Substitutions in a minibinder against an archaeal Sm domain-containing protein

The target, an Sm domain-containing protein from Archaea, has this sequence: MAAVTGRRFFEELGQLVDKPVVVEDRAGKTYEGVLLGFDSQSMSVALGDVKGAQGTLYHRLILTGSTISKIMATDRPFNLDGLRERLERVFPNMVQYFAEAGVIVVMNKIRLNETGVIEGTGPAADRVRDIYNRFIAETT

The starting design is an 89-residue minibinder: SIYKSREFARYFAEALLSLLGLGPEYEYEGEFLMEIFAYYYEQTGGDEERAIALTAEAAARQDEAFSDLSPDDRRRVIREALRRARAAQ

Modelled complex:
């Protein structure tokens, strides 16, 4: 049996684990929560910290696969390339971007990712931190 | 290297502010420029004059005090601030 198509599907679904999703059931009701896991045979899902259609709150919710019509990912990718461009204006030719790792390095010593500056101190690091903070404020 | 020392950066910043007629509220910017110089000094394999030139260009992009100076004066100010910082050690 060709597992490639099934493997890609479950790879995409697996990437949503621990991320916010919205699940719509066959009656059109929606449930917002964190995808905790799924059963590949039944396509049932487990959600955590769930807000249901009329604001009802659940710590955990199991939705059986036969009742689900859609699973929707609500996270947006962080625009790390846009942040890199901002940093390049202040630190020309001093910015390295490791797209696969999701890391930017400035002056070979200041490291940052989507959460902000993760390594580095001093005036240059403070400048990088300020740029990050302004970027976040403008894009949220 | 001496150029990575916090103490040297403070002496450099003090000299730079004096040369440009700027108040003490700009000391952080002077220390920032010292970090830029130290970076270029390493990238050029210790070529101080080339590091001075690169630092002067970077400063002119970000700071009116430098952009208002001629290219030669930008280099001269940085070179003199380094000289004074070395003397203060």

The target site combines a largely nonpolar patch (V90, F91, P92, M94, M107, P123 and A124) with polar and charged residues, including N108, K109, D126 and R127. The binder meets it mainly through helix 2, with helix 3 alongside. All structures and binding effects here are computational predictions, and none comes from experiment. Each candidate is made from, and compared with, the best design so far, called the baseline.

The first candidate, E31D/Y40F, leaves predicted affinity about the same. Both substitutions are in helix 2. Binder E31 only grazes target P123, while D31 rests against it, and F40 lies on target M94 just as Y40 does. Binder A58 also picks up target P92. The ring at position 40 seems able to do its job without a hydroxyl, but neither substitution is kept.

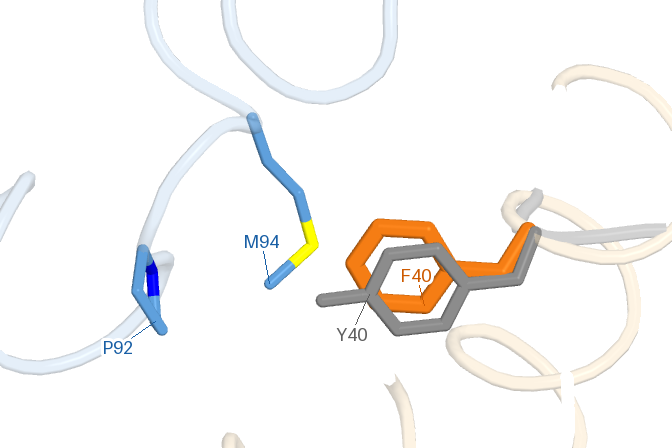
Y40F near target P92 and M94, with the old side chain in gray, the new one in orange and target residues in blue. Throughout, dashed lines are the polar contacts of just the one model drawn; the discussion ignores those that don't recur across predictions.

I36M is also predicted to make little difference to binding. In helix 2, the branched isoleucine touches target M94 and M107, whereas methionine retains only M94. Small gains elsewhere may compensate: binder Y39 reaches target N108, while binder Y40 hydrogen-bonds to the backbone of target P92 and binder A58 touches that proline. I36 stays.

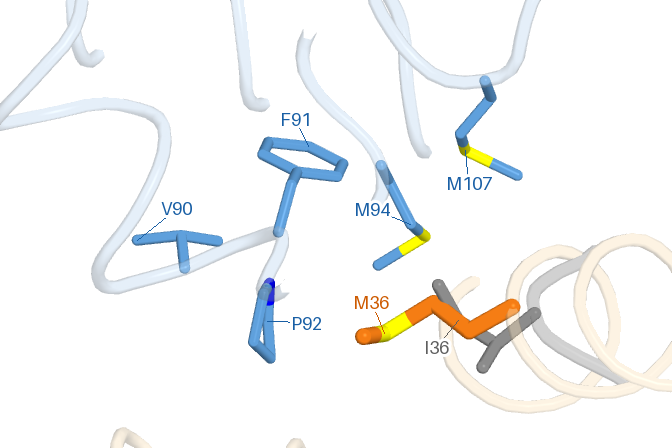
I36M with target F91, M94 and M107.

E35R is predicted to weaken binding greatly. Binder E35, in helix 2, forms a salt bridge with target K109, hydrogen-bonds to the backbone of A124 and lies against P123 and A124. With arginine, the binder cannot be placed reliably, so there are no new contacts to interpret. A positive side chain facing a lysine probably repels where glutamate attracts, and the substitution is discarded.

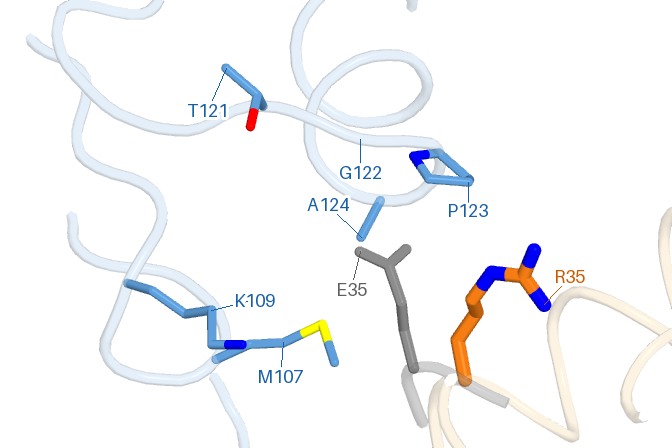
E35R with target K109, P123 and A124.

With F32N, predicted affinity is lower. The ring of binder F32, in helix 2, nestles among target F91, P123, A124 and R127. The small, polar asparagine reaches only P123, and binder I36 loses target M107. New backbone hydrogen bonds, from binder Y40 to target P92 and binder R61 to target R89, apparently cannot replace the nonpolar packing. F32 remains.

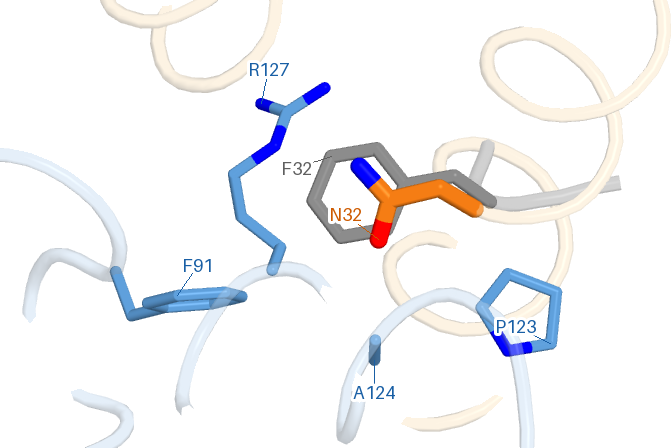
F32N with target F91, P123, A124 and R127.

Y28F is predicted to weaken binding. At this helix 2 position, both rings lie against target P123 and D126, but only tyrosine has the hydroxyl that hydrogen-bonds to D126. Since the packing survives, the likely cost is the loss of a polar interaction at a charged part of the site. The baseline is unchanged.

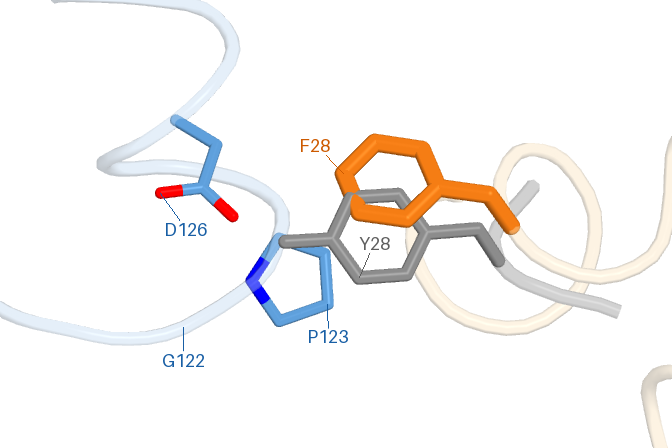
Y28F with target P123 and D126.

S5D/A88R is predicted to strengthen binding. Binder position 5 is in a loop and position 88 in helix 5, and neither has a lasting contact with the target before or after. The contacts therefore do not explain the gain, and neither substitution can be credited alone. Both enter the baseline.

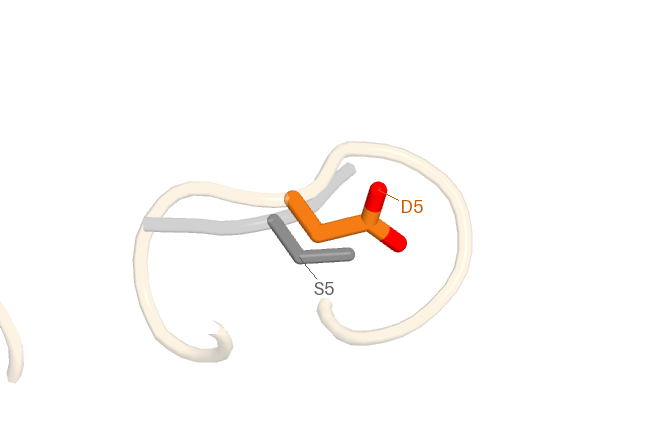
S5D, with no target residue near enough to be drawn.

For Y28L/R61Y, predicted affinity is much lower. Leucine cannot make the hydrogen bond from binder Y28 to target D126, and tyrosine replaces the helix 3 arginine that leans on target P92. No dependable binding arrangement emerges. The result agrees with position 28 preferring a polar group, but R61Y could be partly or wholly responsible. Both are dropped.

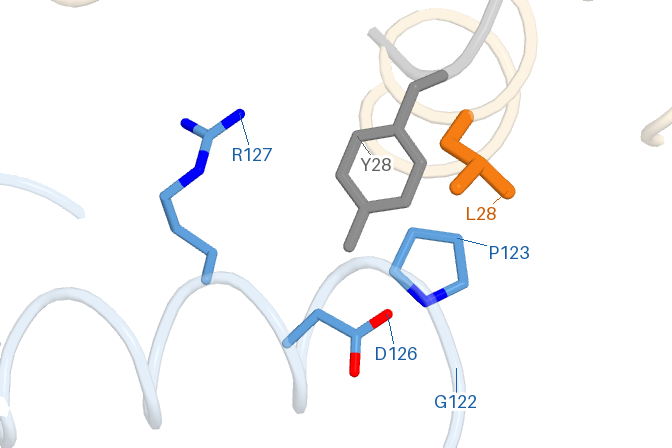
Y28L with target P123, D126 and R127.

A58F is predicted to strengthen binding greatly. In the baseline, this helix 3 alanine makes no persistent contact with the target, while phenylalanine extends to target M94. Aromatic rings pack well against methionine, and this one plausibly fills space beside a residue already touched by binder I36, Y39 and Y40. F58 is carried forward.

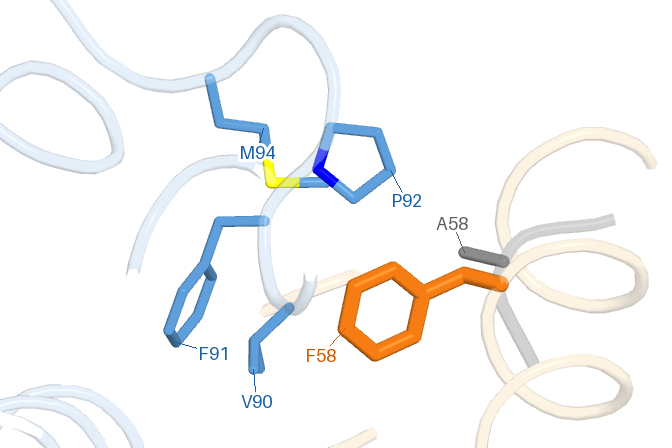
A58F with target F91, P92 and M94.

Y39F has essentially no effect on predicted affinity. Either ring at this helix 2 position covers target M94 and M107, which suggests that the ring matters more than its hydroxyl. A hydrogen bond between binder Q43 and target N108 disappears without evident cost. The baseline keeps Y39.

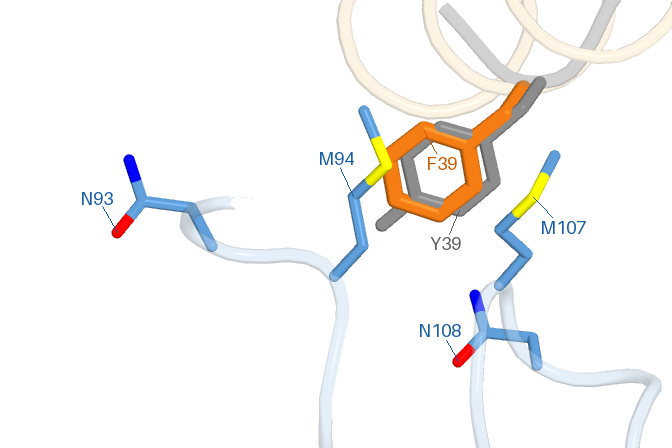
Y39F with target M94, M107 and N108.

E31D, now on its own, leaves predicted binding much as it is. Glutamate and aspartate both merely brush target P123 from helix 2. Shortening such a peripheral side chain, while keeping its charge, probably changes little that the target encounters. It is not adopted.

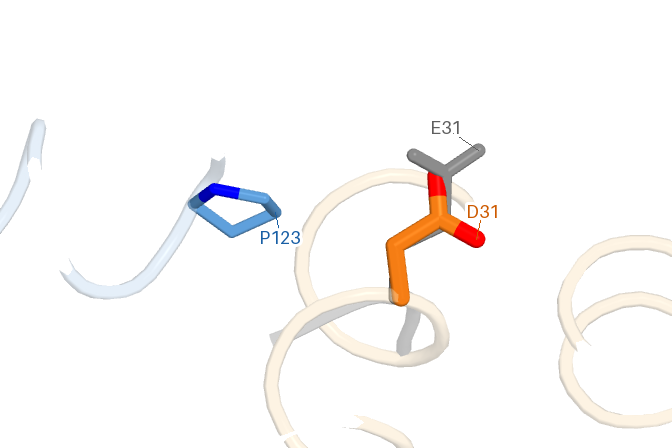
E31D beside target P123.

Predicted affinity is far lower with E29D/E35F. Both positions are in helix 2 and carry salt bridges, binder E29 to target R127 and binder E35 to target K109. Aspartate shortens the reach of the former, while phenylalanine can make neither the latter nor the hydrogen bond to the A124 backbone. The modelled complex is too uncertain to read. Given E35R, losing the glutamate at 35 is a reasonable suspect, although the pair does not isolate it. Neither is retained.

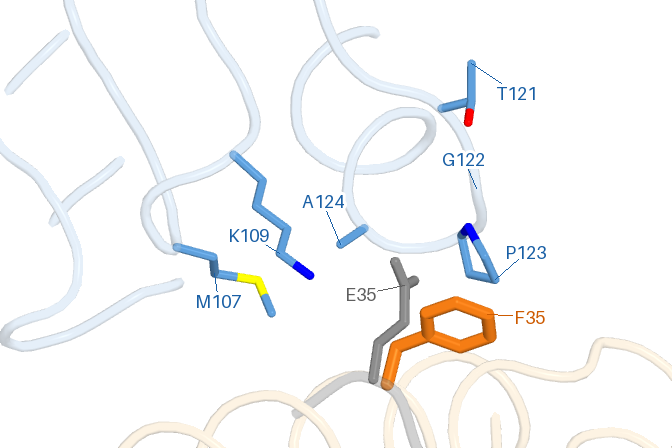
E35F with target K109, P123 and A124.

F32R is predicted to weaken binding. Arginine still lies against target P123, A124 and R127, but it loses F91 and brings a positive charge close to R127. Binder F58 gains target F91 and binder Q62 gains target V90, without rescuing the candidate. Together with F32N, this suggests that the position wants a large nonpolar side chain, so F32 stays.

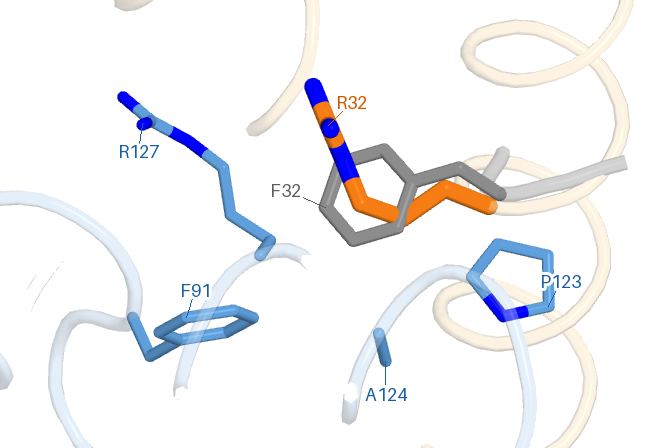
F32R with target F91, P123, A124 and R127.

E35D/I36T gives a much lower predicted affinity. Binder D35 keeps the negative charge but only skims target M107, K109, P123 and A124, losing the salt bridge and the backbone hydrogen bond. Binder T36 hardly reaches target M94 and M107, whereas I36 in this baseline packs against both and against F91. Both replacements seem too short, though their separate costs are unknown. The pair is discarded.

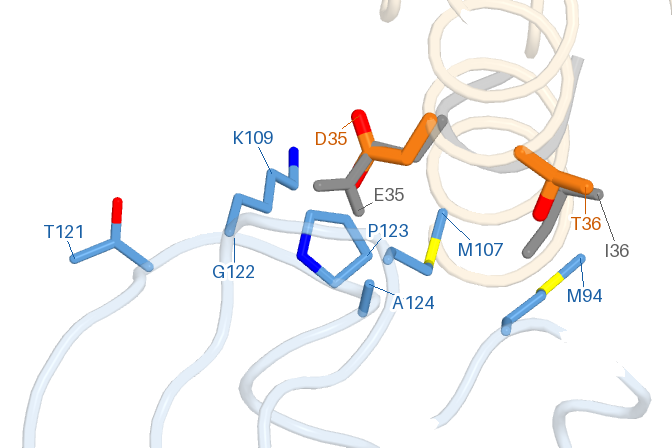
E35D and I36T with target M94, M107, K109 and A124.

F58V is predicted to weaken binding. Valine touches target P92 but no longer reaches M94. Binder Q62 gains a hydrogen bond to target R127, while binder Q43 loses its bond to target N108. Since alanine also falls short of M94, size and reach appear to matter here as well as nonpolar character. F58 is retained.

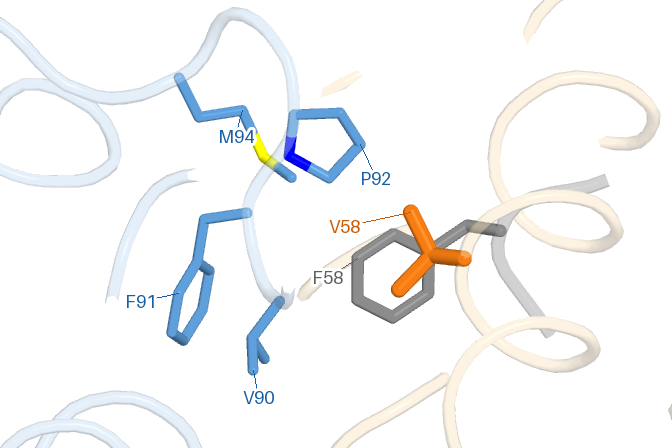
F58V with target P92 and M94.

With Y28D/F37Y, predicted affinity is higher. Binder D28 gives up tyrosine's packing on target P123 and D126, and its hydrogen bond to D126, but forms a salt bridge with target R127. That attraction may outweigh having a like charge near D126, and it fits the idea that position 28 benefits from a polar partner. Position 37, also in helix 2, has no stable target contact with either ring, yet an indirect contribution cannot be excluded. Both substitutions join the baseline.

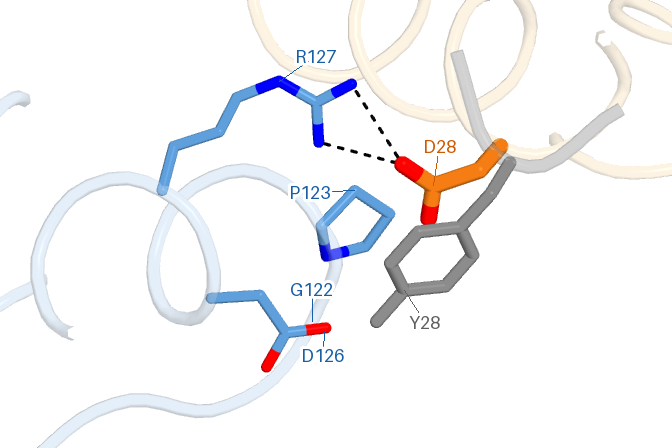
Y28D with target P123, D126 and R127.

F66Y/R76E produces no appreciable change in predicted binding. These binder positions, in helices 4 and 5 respectively, make no sustained contact with the target in either form. The added hydroxyl and reversed charge presumably go unnoticed at the interface, and they are not kept.

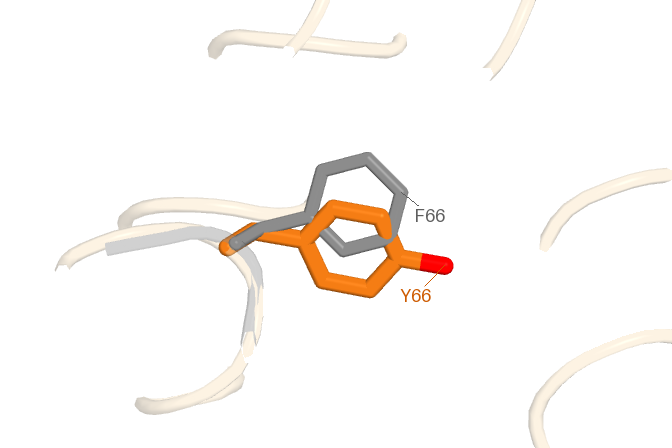
F66Y, with no target residue within drawing distance.

The best design overall is thus S5D/Y28D/F37Y/A58F/A88R. Its predicted affinity is much higher than that of the starting design, and its interface is modelled with confidence.

Its sequence is: SIYKDREFARYFAEALLSLLGLGPEYEDEGEFLMEIYAYYYEQTGGDEERAIALTAEFAARQDEAFSDLSPDDRRRVIREALRRARARQ

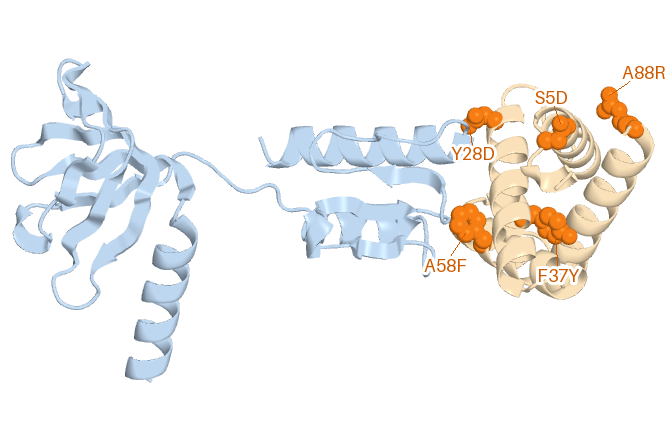
The final complex, with the target in pale blue, the binder in pale orange and side chains that differ from the start as orange spheres.

For this target, the predictions favor broad nonpolar packing supported by well-placed polar groups. Binder position 32 wants a large nonpolar ring against target F91, P123, A124 and R127, and position 58 one that reaches target M94. Binder I36, Y39 and Y40 complete the cover over target M94 and M107, with methionine tolerated at 36 and phenylalanine at 39 or 40. Position 35 favors glutamate, with the charge and length to engage target K109 and the A124 backbone. Position 28 seems to prefer a polar partner for target D126 or R127. Binder Q43 and Q62 add hydrogen bonds to target N108 and the V90 backbone, though neither is varied directly. The predictions argue against positive charges at 32 or 35, small side chains at 32 or 58, shortening 35 and 36 together, and a purely nonpolar residue at 28.